# Nanobody variants against a nucleotidyltransferase domain-containing protein

The target is a nucleotidyltransferase domain-containing protein, possibly a single domain of it.

Target sequence: MGAQRVVLFGSAARGNAGLSSDLDLLVVWDTPLDFLERTVEAYRRLQPRVALDLLVYTPAEMERLAGRPFIQRALEEGKVLYES

Starting nanobody, numbered sequentially along the chain: QVQLAETGGGLVQPGGARTLSCAASESILSMFFIGWYRQAPGKPRELVAEIVGFGFTNYGDSLKGRFTISRDNAANTVNLQMNNLAPEDTALYYCNAVRTVGGDVYDYWGQGTQVTVSS

All structures and binding outcomes here are computed predictions, not measurements.

## CDR2 and the start of CDR3

The first variant adds Gly53Ala, Phe56Leu and Asn96Arg to the starting nanobody, our initial template. By the model's reckoning, it is a weaker binder, and it docks differently. Binder Phe56 lies against target Phe9, Asp24, Asp53, Leu54, Leu55 and Phe70, whereas Leu56 ends up by Tyr57, Glu61, Arg64 and Leu65. Binder Ala53 forms a backbone hydrogen bond to target Tyr57, and Arg96 reaches target Leu36. Losing the ring may unseat CDR2, but no mutation is tested alone. The template stays.

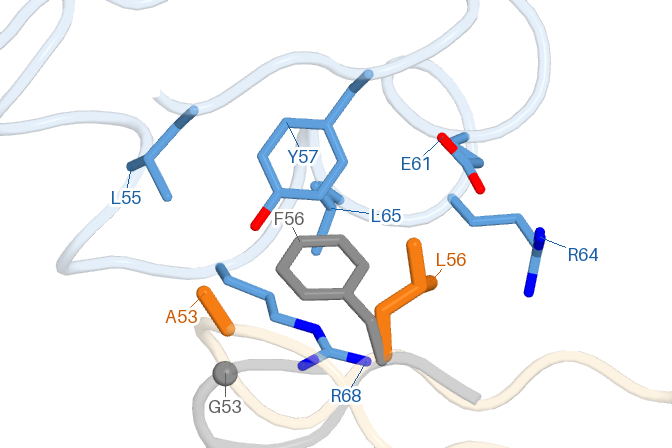
Phe56Leu and Gly53Ala near target Tyr57, Glu61, Arg64 and Leu65, with the old binder laid onto the new pose (old side chains gray, new ones orange, target residues blue). The close-ups each come from a single predicted structure, whose polar contacts are dashed; the text goes by what most predictions agree on, which may be fewer bonds.

## CDR1, CDR3 and the target's helices

Thr100Asp with Asp104Glu, both in CDR3, probably makes no difference to predicted binding. Binder Asp100 sits near the like charge of target Glu61, which Thr100 only grazes. Binder Glu104 gives up the salt bridge that Asp104 makes with target Arg64. These changes look unfavorable, so the contacts do not explain the tie. Neither mutation is kept.

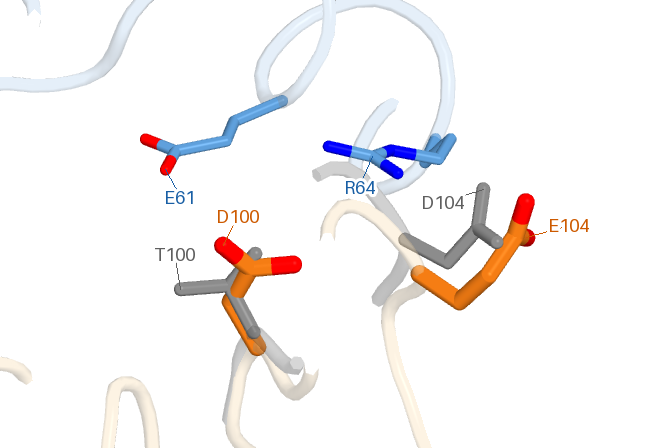
Thr100Asp and Asp104Glu beside target Glu61 and Arg64.

Next comes Phe32Val in CDR1 with Val105Ser in CDR3. Predicted verdict: an equivalent binder, leaving the template unchanged. Binder Phe32 covers target Phe35, Tyr57, Glu61 and Leu65, and the smaller valine retains Phe35 and Tyr57. Binder Val105 rests against target Glu61 and Arg64, while serine only skims Arg64 and Leu65. Binder Thr100 now meets target Glu61, perhaps offsetting the losses.

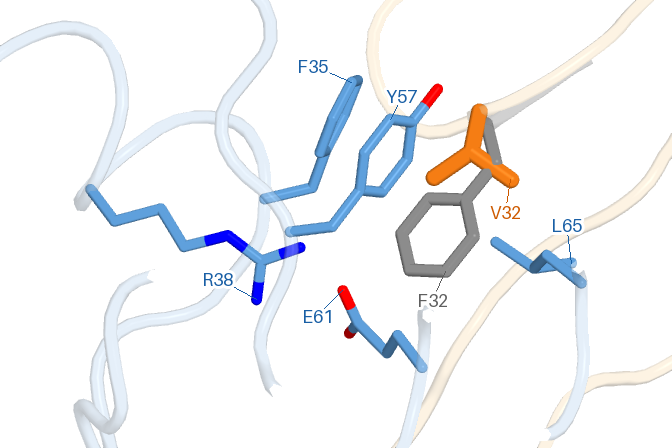
Phe32Val with target Phe35, Tyr57, Glu61 and Leu65.

The model rates Phe54Leu with Val105Ala a weaker binder than the template, and both are dropped. In CDR2, Phe54 lies along target helix residues Phe35, Leu36 and Thr39, but leucine misses Phe35. Binder Ala105 trades the valine's side-chain contacts for a backbone hydrogen bond to target Arg64. Since serine is tolerated at 105, the lost aromatic contact is the likelier cause.

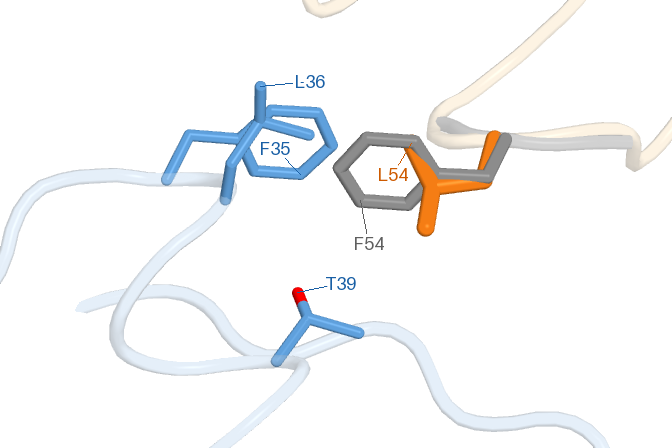
Phe54Leu against target Phe35, Leu36 and Thr39.

Phe32Leu with Val105Ile probably leaves modelled binding unchanged. Binder Leu32 keeps only target Phe35 among the phenylalanine's partners, while the longer Ile105 adds target Leu65 to Glu61 and Arg64. The effects may cancel, or both sites may simply be permissive. The template stands.

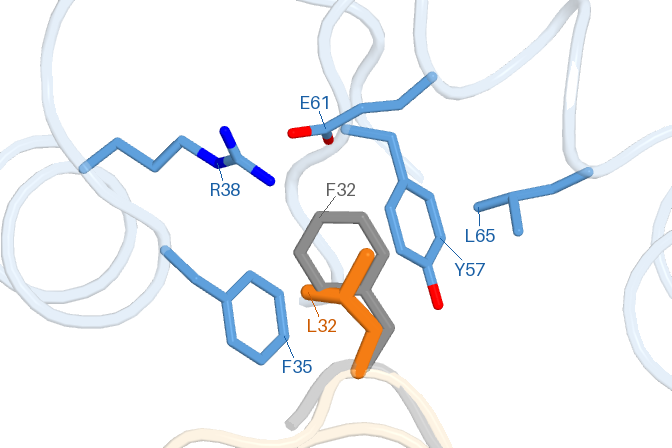
Phe32Leu with target Phe35, Tyr57, Glu61 and Leu65.

## Around target Arg68 and Phe70

This variant pairs Glu50Arg in CDR2 with Asn96Asp in CDR3. Predicted verdict: a greatly impaired binder, which we discard. In the template, binder Glu50 forms a salt bridge with target Arg68, and Asn96 lies at the edge of that arginine's reach. Reversing the charge at 50 plausibly turns attraction into repulsion, but the model cannot place the variant reliably enough to show this.

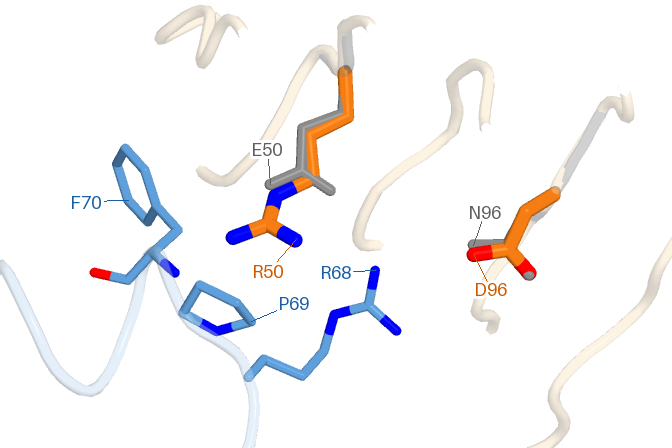
Glu50Arg and Asn96Asp near target Arg68, Pro69 and Phe70, with the variant laid onto the template's pose.

By the model's reckoning, Val52Met with Asn96Thr binds more weakly than the template. Binder Val52, in CDR2, sits against hydrophobic target Leu55 and Phe70. Methionine is also hydrophobic, though longer and more flexible. The variant's docking is too uncertain for its contacts to explain the decline, and neither mutation is retained.

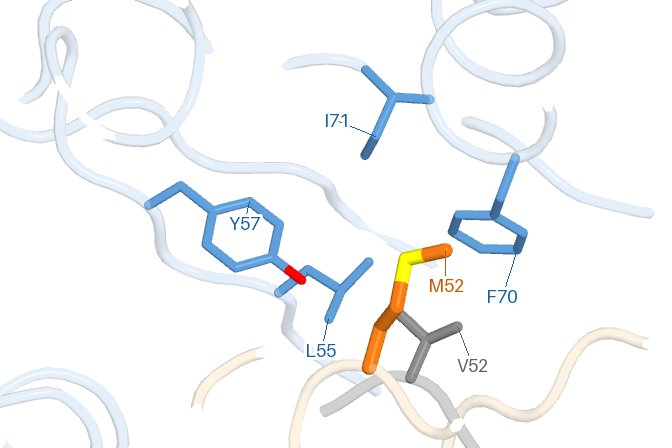
Val52Met near target Leu55, Tyr57, Phe70 and Ile71.

Val52Ile with Val105Phe probably has no effect on computed binding. Binder Ile52, branched like valine, preserves the contacts with target Leu55 and Phe70. Binder Phe105 leaves target Glu61 and lies against Arg64 and Leu65, while the salt bridge from binder Asp104 to target Arg64 disappears. That bridge again looks dispensable. The template remains.

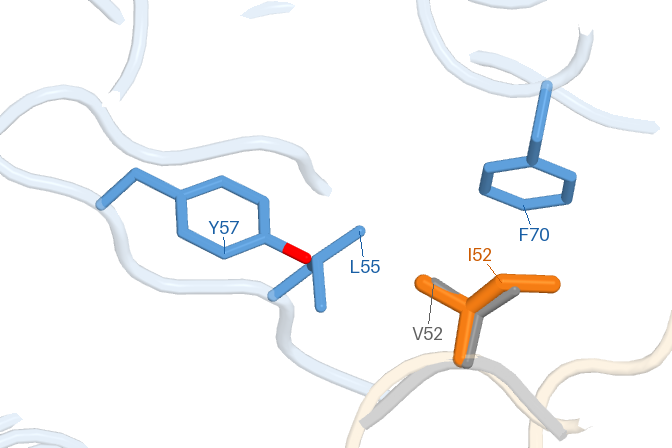
Val52Ile with target Leu55, Tyr57 and Phe70.

## CDR2 across the target's strands and helix

Val52Leu is now combined with Gly53Ile. Predicted verdict: an impaired binder, not carried forward. Binder Leu52 holds target Phe70 but loses Leu55. Binder Ile53 presses against target Phe35, which the glycine only brushes, and Glu50 gains a hydrogen bond to the backbone of target Phe70. However, binder Phe54 loses target Leu36 and Phe56 loses target Leu54, suggesting that the added bulk displaces the loop.

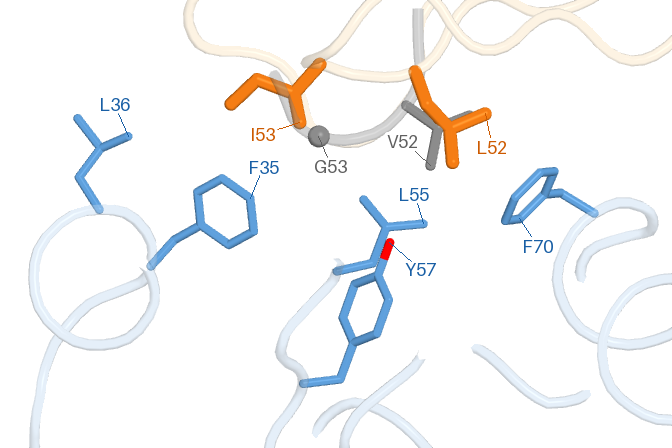
Val52Leu and Gly53Ile with target Phe35, Leu36, Leu55 and Phe70.

The model finds Phe56Asp with Thr100Tyr a weaker binder, so the template holds. Of the broad patch under binder Phe56, aspartate retains only target Phe9, and it brings a negative charge close to target Asp24 and Asp53. Binder Tyr100 gains contact with target Glu61 as Val105 loses it. Lost packing and repulsion at 56 are the most plausible explanation.

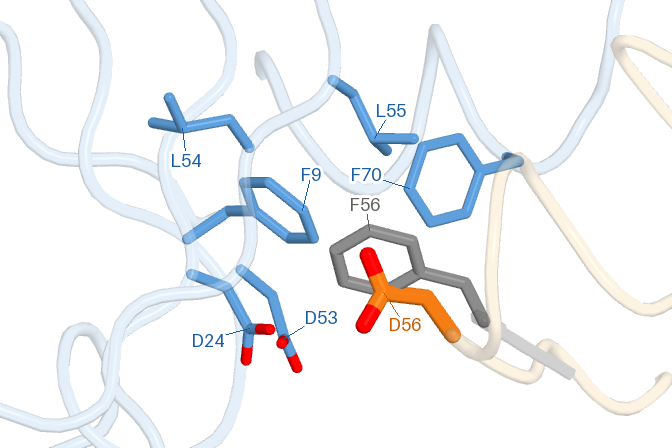
Phe56Asp among target Phe9, Asp24, Asp53, Leu55 and Phe70.

Val52Met with Gly53Leu probably impairs predicted binding. Binder Met52 meets target Phe70 but not Leu55. Binder Leu53 takes over target Phe35 and Leu36, while Phe54 leaves them for target Tyr43 and Phe56 loses target Leu54. A new backbone hydrogen bond from binder Tyr59 to target Arg73 evidently does not compensate. A large residue at 53 seems to compete with its own neighbor, and we keep neither mutation.

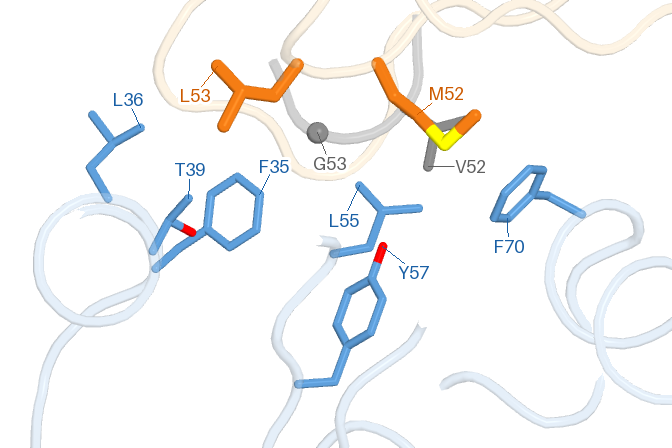
Val52Met and Gly53Leu with target Phe35, Leu36, Leu55 and Phe70.

For Val52Phe with Phe54Leu, the predicted verdict is a much weaker binder, also set aside. The template's contacts from binder Val52 to target Leu55 and Phe70, and from Phe54 to the target's Phe35 helix, are both at stake. No dependable complex emerges. Phe54Leu has already appeared in a weaker variant, so the ring at 52 cannot be assigned the whole loss.

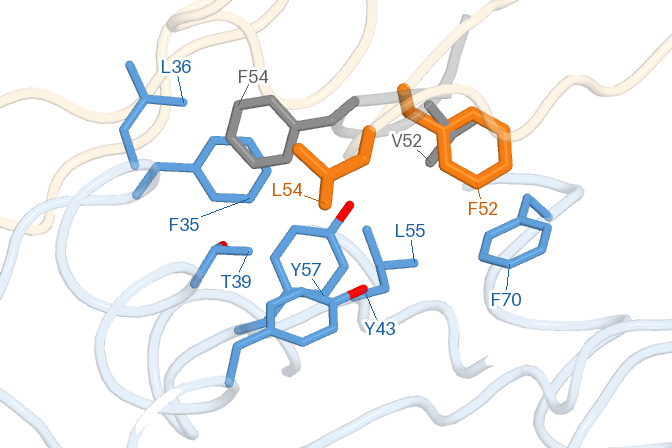
Val52Phe and Phe54Leu near target Phe35, Leu36, Thr39, Leu55 and Phe70.

## Around target Glu61 and Arg64

By the model's reckoning, Phe32Leu with Val105Arg is a stronger binder, and it becomes the template. Binder Leu32 contacts target Phe35, Tyr57 and Glu61, giving up Leu65. Binder Arg105 lies along target Arg64 and hydrogen bonds to its backbone, despite the like charge of target Arg68 nearby. Binder Thr100 also settles against target Glu61. Leu32 only tied when paired with Ile105, which points to the arginine as the difference.

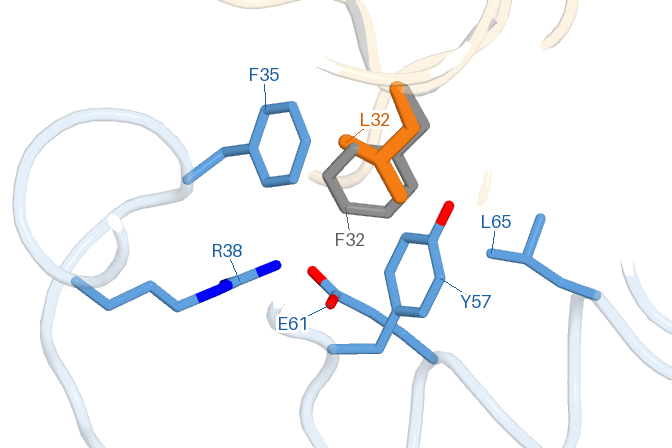
Phe32Leu with target Phe35, Arg38, Tyr57 and Glu61.

On this template, Thr100Asp with Asp104Glu probably impairs modelled binding severely, and we drop the pair. Binder Thr100 hydrogen bonds to target Glu61; aspartate instead faces it with a like charge and bonds to the backbone of target Phe35. Binder Glu104 has no lasting contact in place of the salt bridge to target Arg64, and Arg105 loses Arg64 too, although binder Tyr106 moves against it. The same pair was neutral earlier, so its cost may lie in disturbing the CDR3 arrangement around Arg105.

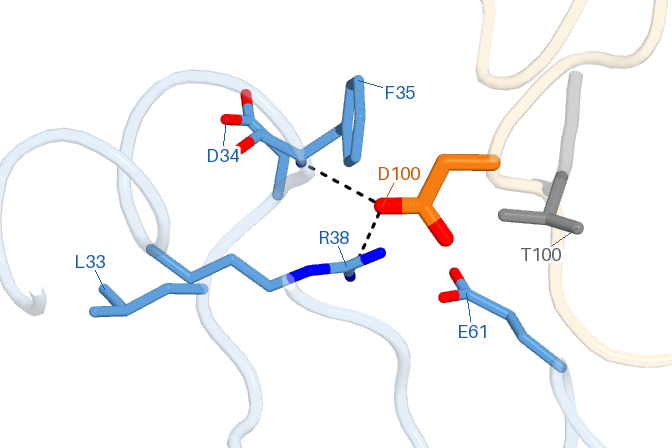
Thr100Asp with target Phe35, Arg38 and Glu61.

The next variant carries Thr57Leu in CDR2, with Thr100Asp and Arg105Ala in CDR3. Predicted verdict: an improved binder and our new template. Binder Asp100 still neighbors target Glu61 and bonds to the Phe35 backbone, but now also forms a salt bridge with target Arg38. Binder Ala105 fits against target Glu61 and Leu65, removing the positive charge near Arg68. Binder Asn96 hydrogen bonds to target Arg68, and the Gly103 backbone to target Thr58.

Binder Leu57 has no persistent partner, where threonine grazed target Phe70. The gain thus seems to come from CDR3, though no mutation is isolated.

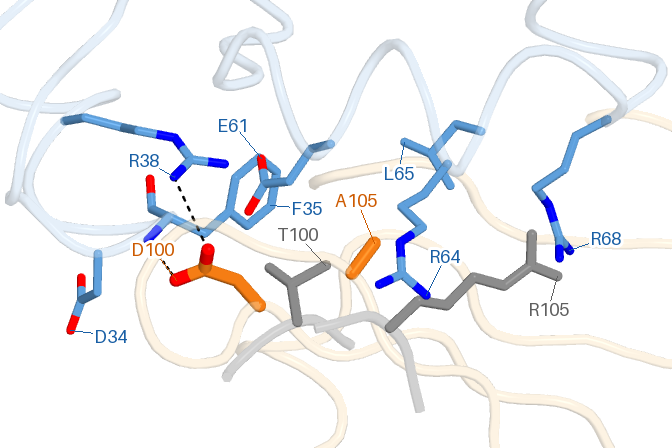
Thr100Asp and Arg105Ala with target Phe35, Arg38, Glu61, Leu65 and Arg68.

## Binder position 52 and the surrounding loops

The model rates Val52Ala, Gly53Ser and Gly103Tyr together as a far weaker binder, and the template stays. Alanine shortens the binder side chain that meets target Leu55 and Phe70. The other mutations replace binder glycines, including the one whose backbone bonds to target Thr58. Lost packing or restricted loop geometry could be responsible, but the docking is too uncertain to tell.

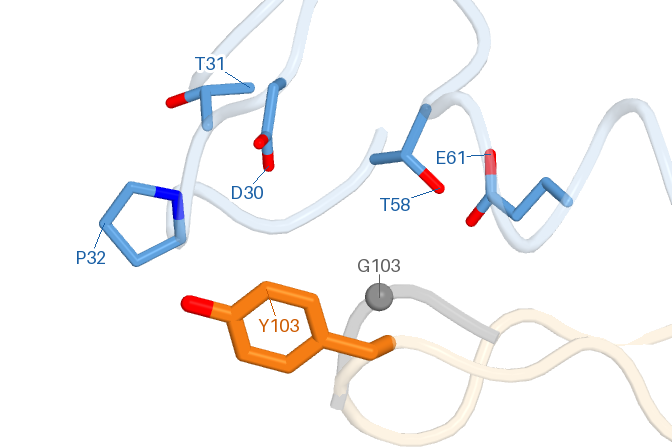
Gly103Tyr near target Pro32, Thr58 and Glu61.

Phe33Met in CDR1 with Val52Trp probably improves predicted binding, and both are kept. Binder Phe33 covers target Leu65, Arg68, Phe70 and Ile71, while methionine only grazes Arg68. Binder Trp52 takes over that whole patch, along with target Leu55 and Tyr57. The backbones of binder Leu32 and Gly53 gain hydrogen bonds to target Tyr57, outweighing, with the new packing, whatever is lost as binder Tyr37 and Glu50 release target Arg68. Removing the ring at 33 may make room for tryptophan, though neither mutation is tested alone.

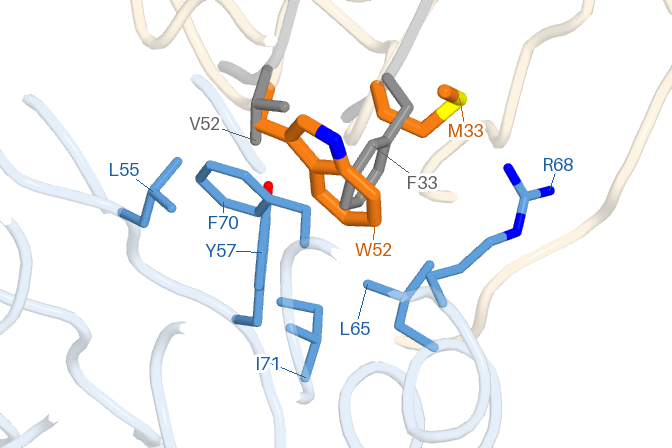
Val52Trp and Phe33Met with target Leu55, Tyr57, Leu65, Arg68, Phe70 and Ile71.

## What the target asks of a binder

The best design overall carries Phe32Leu, Phe33Met, Val52Trp, Thr57Leu, Thr100Asp and Val105Ala. It is predicted to bind far better than the starting nanobody, with a confidently modelled interface.

Final sequence: QVQLAETGGGLVQPGGARTLSCAASESILSMLMIGWYRQAPGKPRELVAEIWGFGFLNYGDSLKGRFTISRDNAANTVNLQMNNLAPEDTALYYCNAVRDVGGDAYDYWGQGTQVTVSS

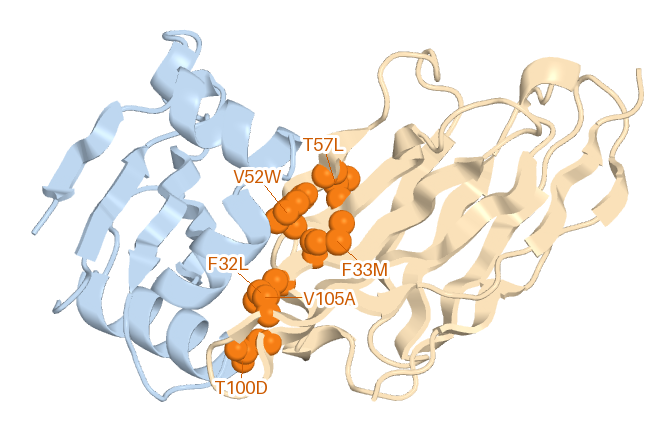
The final complex, with the target pale blue, the binder pale orange and side chains that differ from the start as orange spheres.

The predictions favor an aromatic CDR2. Binder Trp52, paired with Met33, spans target Leu55, Tyr57, Leu65, Arg68, Phe70 and Ile71. Binder Phe54 covers the target's Phe35 helix, and Phe56 lies over target Phe9, Leu54, Leu55 and the adjacent aspartates. Between them, binder position 53 appears best left as glycine.

Around this core, the predictions favor a hydrophobic residue at binder position 32 and acidic CDR3 residues facing the target's arginines: Asp100 with Arg38, Asp104 with Arg64 and Asp107 with Arg68. Asp100 appears useful only in a loop that lets it reach Arg38. Binder position 105 accepts varied side chains, with alanine suiting the final loop.

Changes to avoid, judging from combined mutations, are replacing Gly53, removing the rings at 54 or 56, placing an acid at 56 beside target Asp24 and Asp53, and placing a positive charge at 50 facing target Arg68. At binder position 52, size alone is no guide: with Phe33 present, only isoleucine appears in a variant predicted to match valine, so the computed results favor choosing positions 33 and 52 together.